Designing a nanobody against the transcriptional regulator YhjB

How does a binder cover a greasy patch that has charged residues all around it? That is the problem posed by this site on the HTH-type transcriptional regulator YhjB from Alphaproteobacteria. Its helices present alanine, isoleucine and methionine alongside arginine, aspartate and glutamate. Burying nonpolar surface generally pays, while burying a charge without a partner is costly.

Here is the target: MLDQVVESWHHPVELHPVMPKPVAGLTVSQERVALLTERQKDVMRMLADGLINKQIAHRLDISVATVKTHIAAAVRRMRAKNRIHAVAMLIRAEGGC

And here is the starting nanobody: EVQLVESGGGVVQPGGSLRLSCAASGFKISTNYWYWYRQAAGIERELIARIISPSHIYYVDSVKGRFTISRDNSENTMYLQMNSLRAEDTGLYYCAKWEDDHEPLRLTLIWGQGTLVTVSS

Computed backbone of the complex, before any changes:
Amino acid sequence: MLDQVVESWHHPVELHPVMPKPVAGLTVSQERVALLTERQKDVMRMLADGLINKQIAHRLDISVATVKTHIAAAVRRMRAKNRIHAVAMLIRAEGGC
Amino acid sequence: EVQLVESGGGVVQPGGSLRLSCAASGFKISTNYWYWYRQAAGIERELIARIISPSHIYYVDSVKGRFTISRDNSENTMYLQMNSLRAEDTGLYYCAKWEDDHEPLRLTLIWGQGTLVTVSS
């Protein structure tokens, strides 16, 4: 009963099948995540954890507007299609076997 | 198939301690992202801790300093040590872990069934 009302807060992410060839020794996701600053990586990890902008702002002691700016900059720097795509790239880069 | 099985829940007095375990099996391509969530009656499920590595651990403010997340790589098991328990910690505790489903590219969050923690005097 409790498990039946459980919803995945994180939806499965499907990415487009066409991926750029990685540089030797790194996946595409690893290369793109490497472009981020440490602050941007921290914000992206919190997005991967399912935190909403308000929760991230509270955790980092910054405004929600500043969180949105960090996310937009990270998405752009990663050349991600959107924030869902950026989150998937982060999880693959940091969570792969 | 892919499973997460929580254990270690129970009834405990305020100020007491419990250690939860989450054992993972059947993952073909698992990720390093392990989560503890909890759900109290009438409240949305809340992320309380996450571990990627010993240097990348997250705790929600309400448990910071009281709960400790860890993992045992040799046993494919994650733990949550809960100290100084309070009535507000009562709830169903779930672990979750991302599974990478290679082609087509897909990530799926796998959940356990939960283990109940009750803190009452």
């Amino acid at each position: 009963m409790l498990d039946q009302v459980v919803e995945s807060w994180h939806h499965p992410v499907e990415l487009h099948p066409v991926m750029p060839k990685p540089v030797a020794g790194l996946t595409v996701s690893q290369e793109r995540v490497a472009l981020l600053t440490e602050r941007q990586k921290d914000v992206m990890r919190m997005l991967a954890d399912g935190l909403i902008n308000k929760q991230i702002a509270h955790r980092l002691d910054i405004s929600v507007a500043t969180v949105k700016t960090h996310i937009a900059a990270a998405v752009r720097r990663m050349r991600a299609k959107n924030r869902i795509h950026a989150v998937a790239m982060l999880i693959r880069a940091e969570g792969g076997c | 198939e892919v499973q997460l099985v929580e254990s270690g829940g129970g009834v405990v007095q305020p100020g007491g301690s419990l250690r939860l375990s989450c054992a993972a099996s059947g993952f073909k391509i698992s990720t390093n992202y392990w989560y503890w969530y909890r759900q109290a009656a009438g409240i949305e499920r809340e992320l309380i801790a996450r571990i990627i590595s010993p240097s990348h651990i997250y705790y929600v403010d309400s448990v910071k300093g009281r709960f400790t997340i860890s993992r045992d790589n040799s046993e494919n098991t994650m733990y949550l040590q809960m100290n100084s328990l309070r009535a507000e910690d009562t709830g169903l505790y779930y672990c979750a872990k991302w599974e990478d489903d290679h082609e087509p590219l897909r990530l799926t969050l796998i959940w356990g069934q939960g283990t109940l923690v009750t803190v009452s005097s």

Numbering runs sequentially along each chain and follows no antibody scheme. Every structure and every change in binding here is a prediction, not a measurement.

At the start, the nanobody's CDR1 loop reaches target Ala48, Asp49, Ile91, Glu94 and Gly95. CDR2 faces target Arg45, Asp49 and Arg59, and CDR3 lies against target Ala88, Ile91, Arg92 and part of the N-terminal stretch. Each design makes one mutation in the best nanobody so far, the incumbent, and is compared with it.

Design 1. We begin in CDR3 with Asp100 to Val. The aspartate forms a salt bridge with target Arg92. Predicted affinity rises, and this becomes the incumbent. The nanobody shifts, and the valine rests against target Ile91 and Arg92. A nonpolar side chain probably suits the isoleucine and the arginine's hydrocarbon stem well enough to outweigh the lost charge pair.

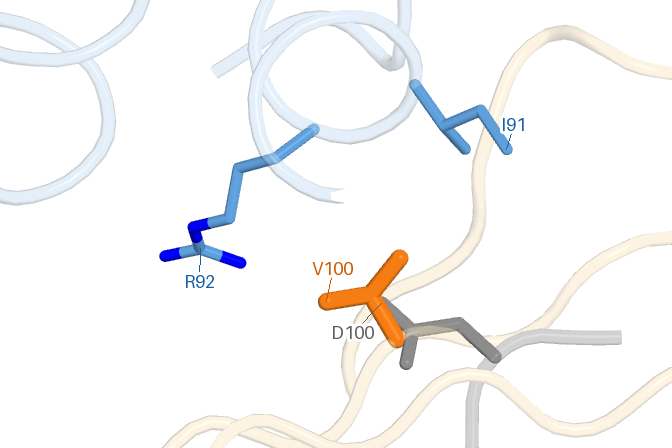
Asp100 to Val, with the old side chain in gray, the new one in orange, and target Ile91 and Arg92 in blue. Dashes in these pictures mark polar contacts in a single prediction; the text follows the consensus of the predictions, so the two can differ.

Design 2. In CDR1 we take Tyr35 to Arg. The tyrosine lies against target Asp49 and hydrogen-bonds to both that residue and the backbone of target Ala48. Predicted affinity falls sharply. No reliable binding arrangement emerges, so we cannot assign new contacts. Arginine could complement the aspartate's charge, but apparently cannot replace the ring and its well-placed hydroxyl.

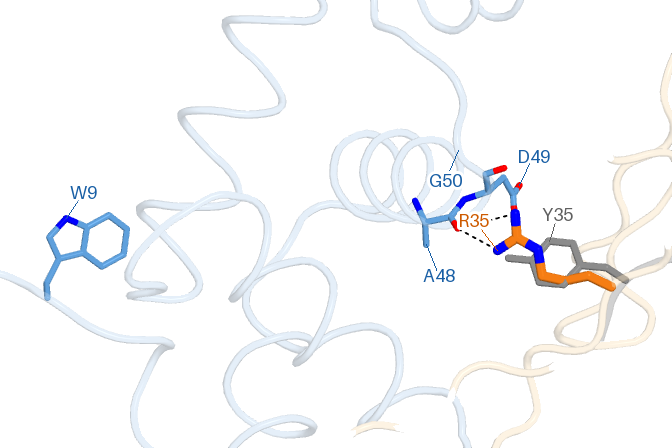
Tyr35 to Arg, beside target Trp9, Ala48, Asp49 and Gly50.

Design 3. Next is His102 to Val, in CDR3. In the incumbent, the histidine touches target Arg92 and hydrogen-bonds to it. The mutation is predicted to strengthen binding, and we carry it forward. In an adjusted pose, the new valine meets target Met89, while binder Val100 reaches target Ala88 and binder Leu105 moves from there to target His85. The gain plausibly comes from better nonpolar coverage of this helix.

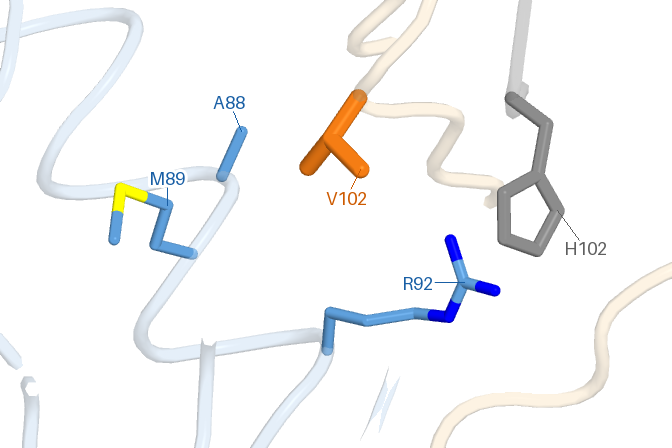
His102 to Val near target Ala88, Met89 and Arg92, with the old binder overlaid on the new pose.

Design 4. Staying in CDR3, we change Trp98 to Ile. The tryptophan leans on target Ile91 and hydrogen-bonds to the backbone of target Ala48. Predicted affinity falls. Isoleucine touches both residues, but the pose moves and binder Val102 leaves target Met89. The likely problem is that a purely hydrocarbon side chain has no hydrogen bond to offer.

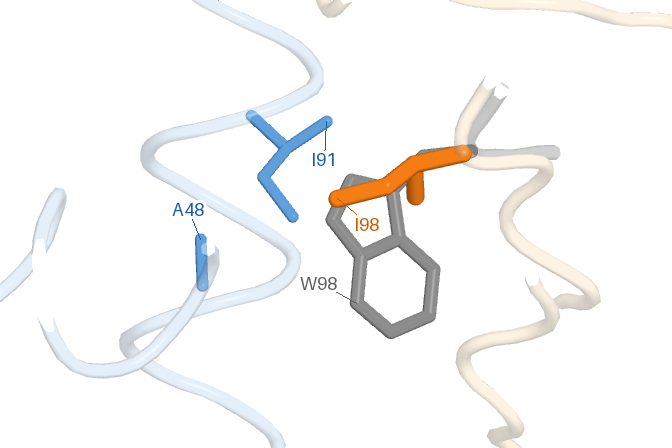
Trp98 to Ile, with target Ala48 and Ile91.

Design 5. Now consider Tyr33 to Met, in CDR1. This tyrosine sits on target Ala48 and Ile91 and hydrogen-bonds to target Glu94. The change is predicted to weaken binding greatly. Methionine keeps the nonpolar contacts but loses the hydrogen bond, and as the nanobody shifts, binder His56 loses its own bond to target Arg45. Greasy contact alone seems insufficient here.

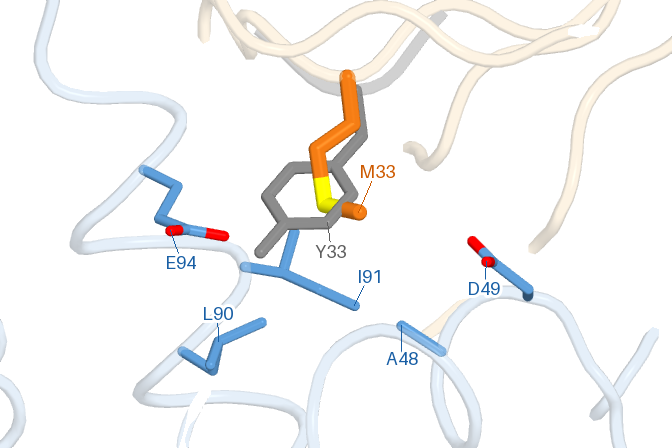
Tyr33 to Met, among target Ala48, Asp49, Leu90, Ile91 and Glu94.

Design 6. In CDR2 we have His56 to Phe. The histidine rests against target Arg45 and forms a hydrogen bond with it. Predicted affinity falls steeply. Phenylalanine still contacts the arginine, in a shifted pose, but the hydrogen bond is gone. Since both side chains are flat rings, this suggests that histidine's polar nitrogens matter, although its smaller size may also help.

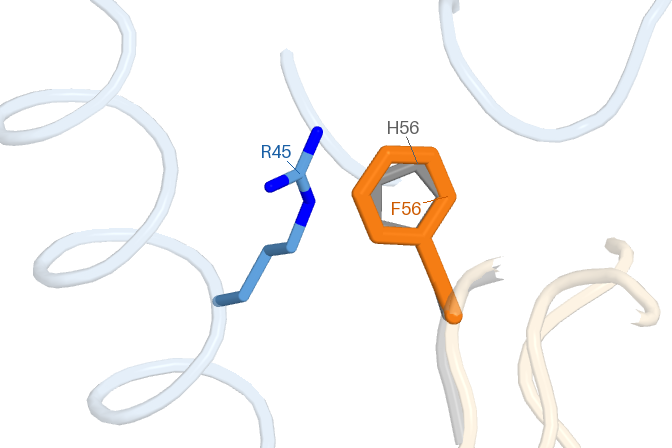
His56 to Phe, next to target Arg45.

Design 7. Asn32 to Gln lengthens a CDR1 side chain by one carbon. The asparagine touches target Glu94 and Gly95 and hydrogen-bonds to the target backbone at Glu94 and Gly96. Predicted affinity is essentially unchanged, so the incumbent stays. Glutamine touches the same residues and bonds to the backbone of Gly95 instead. Perhaps one backbone partner serves about as well as another.

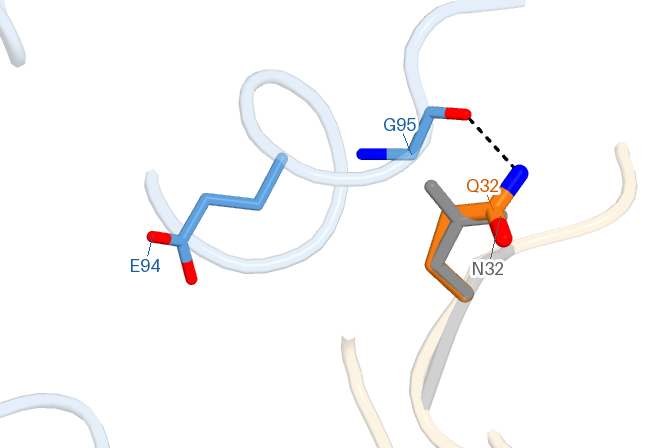
Asn32 to Gln, alongside target Glu94 and Gly95.

Design 8. Here the mutation is Tyr33 to Thr, replacing the side chain that spans target Ala48, Ile91 and Glu94. There is a large fall in predicted affinity, and the nanobody cannot be placed with confidence. Threonine has a hydroxyl, but is presumably too short to deliver it to the glutamate or to cover the nonpolar surface on the way.

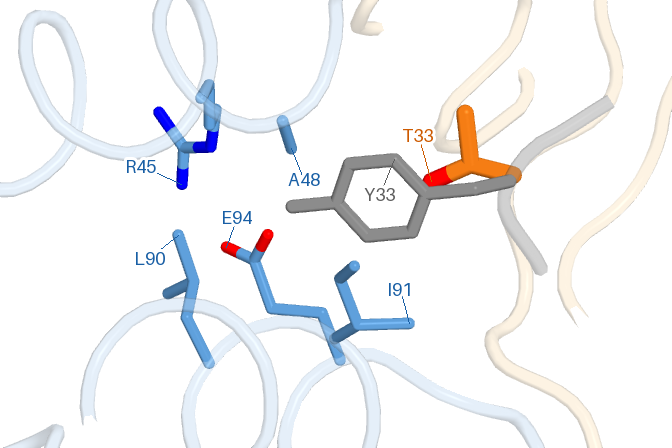
Tyr33 to Thr, overlaid on the earlier pose, with target Arg45, Ala48, Leu90, Ile91 and Glu94.

Design 9. Val100 to Leu adds a carbon in CDR3, where the valine now contacts target Ala88 and Ile91. This is predicted to weaken binding. The pose changes, and leucine lies against target Arg92 instead. Valine thus outperforms both aspartate and leucine, which suggests that the position calls for a compact shape as well as a nonpolar surface.

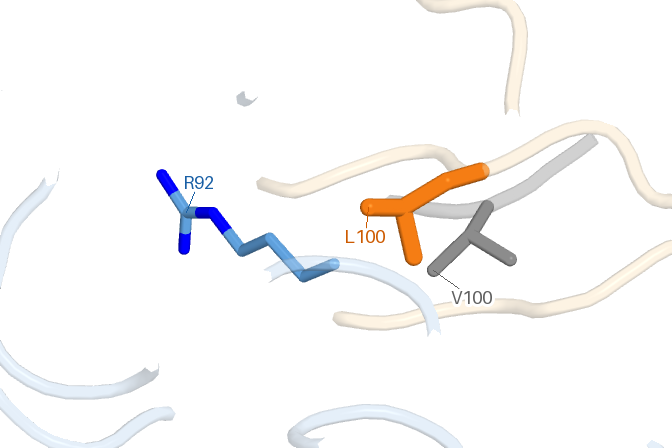
Val100 to Leu, beside target Arg92.

Design 10. We turn to Arg50 to Ala, in CDR2. The arginine lies against target Asp49 and forms a salt bridge with it. Predicted affinity falls a long way, with no dependable pose to inspect. Alanine has neither the reach nor the charge of arginine, so it probably leaves the aspartate without a countercharge at the interface.

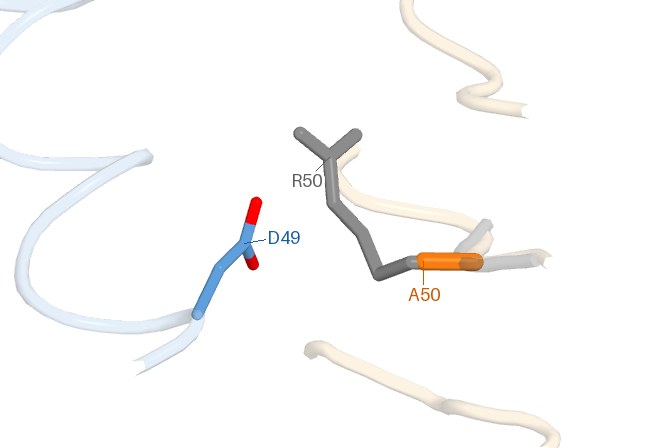
Arg50 to Ala, overlaid on the earlier pose, with target Asp49.

Design 11. Further along CDR2 comes Tyr58 to Asp. The tyrosine rests on target Arg59. The mutation is predicted to weaken binding severely, and the geometry of the complex becomes uncertain. An acid might pair with arginine in principle, but the broad aromatic face likely provides a contact that the short carboxylate cannot reproduce.

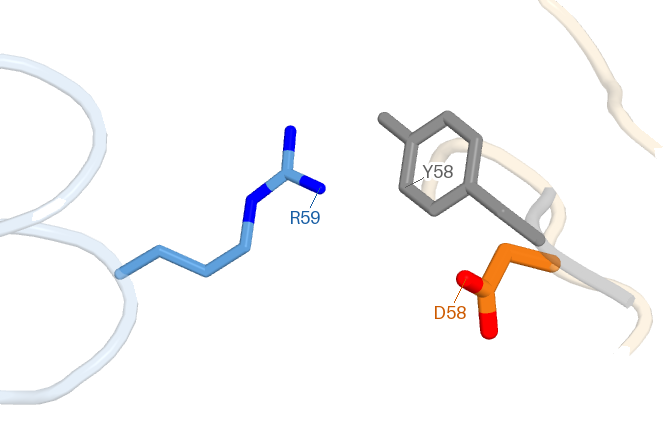
Tyr58 to Asp, overlaid on the earlier pose, with target Arg59.

Design 12. Tyr35 to Thr revisits the residue that hydrogen-bonds to target Asp49 and the backbone of target Ala48. Predicted affinity falls heavily, and no trustworthy pose is found. Taken with the arginine variant, this implies that neither length nor a hydroxyl is enough alone. Tyrosine holds its hydroxyl at the end of a rigid ring.

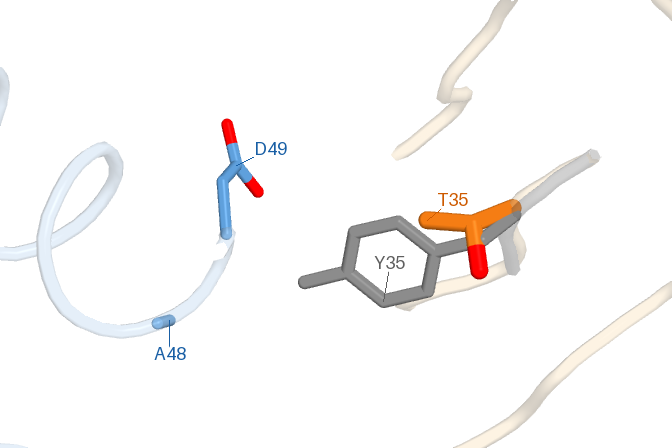
Tyr35 to Thr, overlaid on the earlier pose, with target Ala48 and Asp49.

Design 13. With Trp98 to Leu, we replace the indole that contacts target Ile91 and bonds to the backbone of target Ala48. Predicted affinity falls sharply. Leucine retains only the Ile91 contact, the nanobody shifts, and binder Val100 loses target Ala88. As with isoleucine, the missing ring and hydrogen bond are the likely cause, and their loss appears to unsettle neighboring contacts.

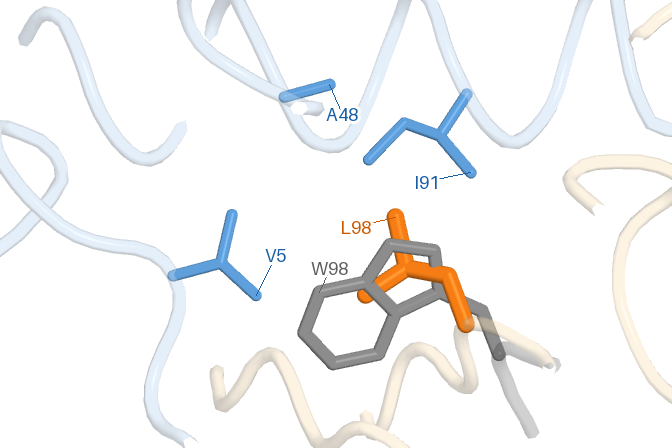
Trp98 to Leu, with target Val5, Ala48 and Ile91.

Design 14. Back in CDR1, we take Ile29 to Ser. The isoleucine touches target Arg92. Predicted affinity rises, and serine joins the two valines in the incumbent. It keeps the arginine contact, while binder Ser30 gains a hydrogen bond to the backbone of target Gly95. The backbone of binder Val100 also bonds to target Arg92, and binder Leu105 reaches target Ile84. The smaller residue may let the surrounding loops settle more closely.

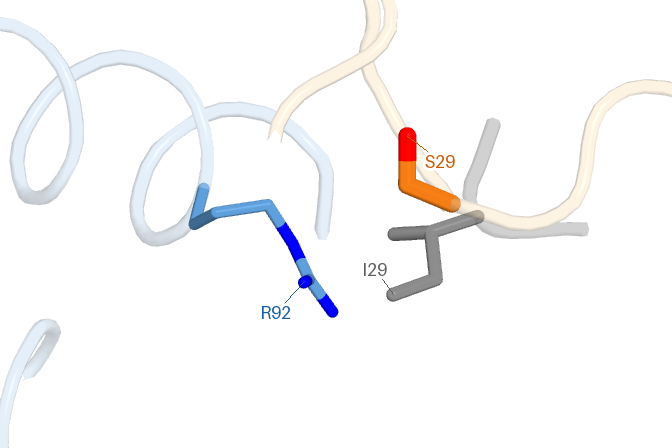
Ile29 to Ser, next to target Arg92.

Design 15. On this background comes Trp98 to Val. The tryptophan still touches target Ile91 and bonds to the backbone of target Ala48. Binding is predicted to weaken greatly. Valine contacts target Trp9 and Ile91 without that bond, and binder Ser30 loses its bond to target Gly95. All three aliphatic replacements point toward a need for the indole's size and hydrogen-bond donor.

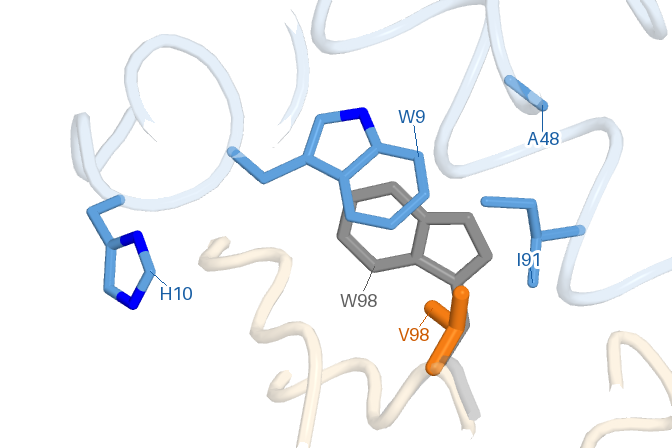
Trp98 to Val, among target Trp9, His10, Ala48 and Ile91.

Design 16. Tyr33 to Lys puts a positive charge where the tyrosine contacts target Ala48, Ile91 and Glu94 and hydrogen-bonds to the glutamate. Predicted affinity falls drastically, leaving no well-defined complex. Lysine could pair with an acid, but like methionine and threonine it lacks the combination of flat ring and polar tip that this position seems to need.

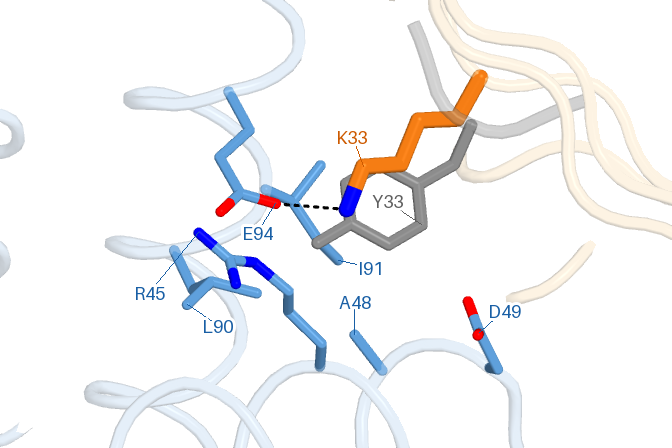
Tyr33 to Lys, with target Arg45, Ala48, Asp49, Leu90, Ile91 and Glu94.

Design 17. Glu103 to Asp shortens a CDR3 residue that has no persistent contact with the target. Predicted affinity falls steeply. The pose shifts, and the backbones of binder Asp103 and Asp101 bond to target Arg92. Meanwhile, binder Ser29, Ser30 and Thr31 lose their respective contacts with target Arg92, Gly95 and Ile91. A change in CDR3 shape may displace CDR1, though the contacts do not readily explain so large an effect.

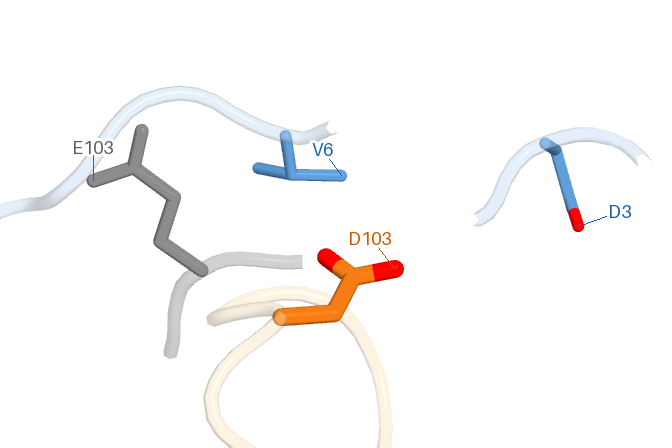
Glu103 to Asp, with target Asp3 and Val6.

Design 18. Thr108 to Ser removes a methyl group from another CDR3 residue without a regular partner on the target. Predicted affinity holds about level, and we keep the incumbent. Serine makes no lasting contact either, so the methyl group probably contributes little to the interface.

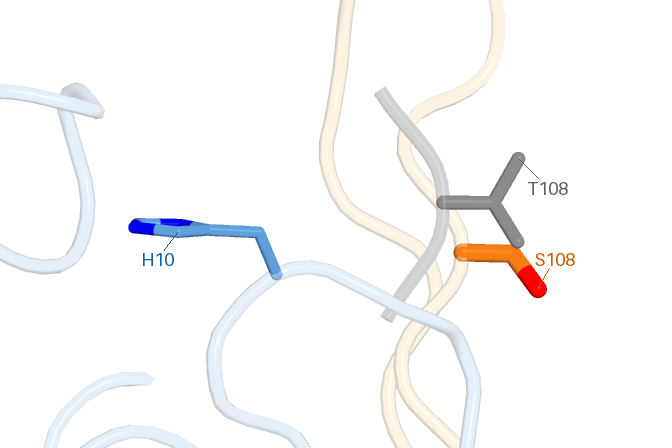
Thr108 to Ser, with target His10.

Design 19. Arg50 to Tyr places an aromatic ring at the CDR2 position that forms the salt bridge with target Asp49. The mutation is predicted to weaken binding severely, and no convincing pose results. Since neither small alanine nor bulky tyrosine can stand in, the positive charge is probably what counts.

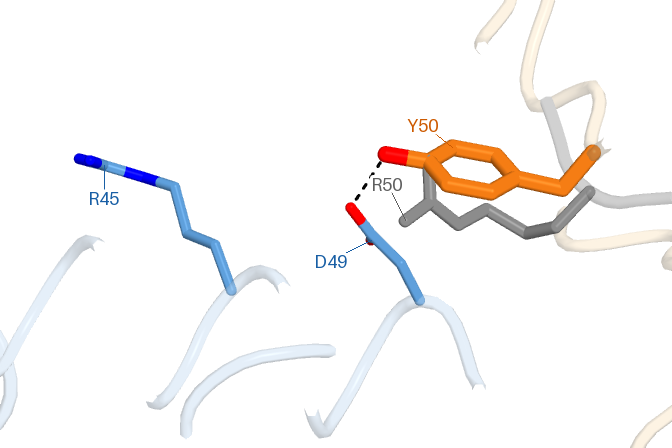
Arg50 to Tyr, beside target Arg45 and Asp49.

The best of the series is design 14, which carries Ile29 to Ser, Asp100 to Val and His102 to Val. Its predicted affinity is far higher than that of the starting nanobody.

Here is its sequence: EVQLVESGGGVVQPGGSLRLSCAASGFKSSTNYWYWYRQAAGIERELIARIISPSHIYYVDSVKGRFTISRDNSENTMYLQMNSLRAEDTGLYYCAKWEVDVEPLRLTLIWGQGTLVTVSS

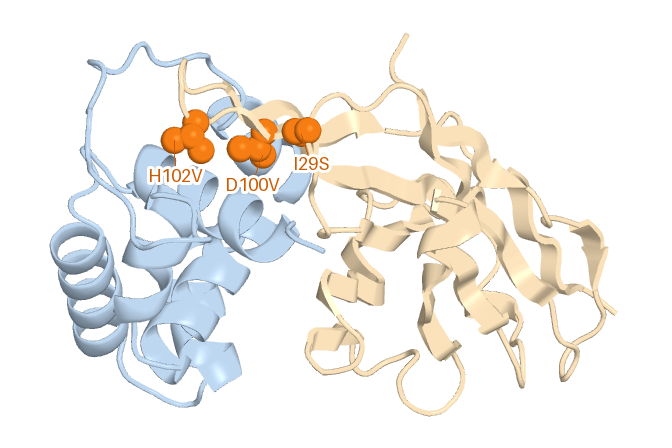
The whole final complex, with the target in pale blue, the binder in pale orange, and side chains that differ from the start as orange spheres.

So what does this target want from a binder? The predictions favor a core of aromatic residues that both cover surface and make hydrogen bonds. Binder Tyr33 and Trp98 rest on target Ile91 while bonding to target Glu94 and the backbone of target Ala48, respectively. Binder Tyr35 engages target Asp49, with binder Arg50 supplying the countercharge. The target's Arg45 and Arg59 are met by the polar rings of binder His56 and Tyr58.

Around that core, the predictions favor compact side chains: valines at binder positions 100 and 102, against the target helix from Ala88 to Arg92, and serine at position 29. Binder positions 32 and 108 tolerate the conservative mutations tried, while position 103 prefers glutamate to aspartate despite having no steady partner. On this computed evidence, the things to avoid are trading a polar ring for a plain hydrophobe, a short hydroxyl side chain or a seemingly complementary charge, removing the charge at position 50, and enlarging the valine at position 100.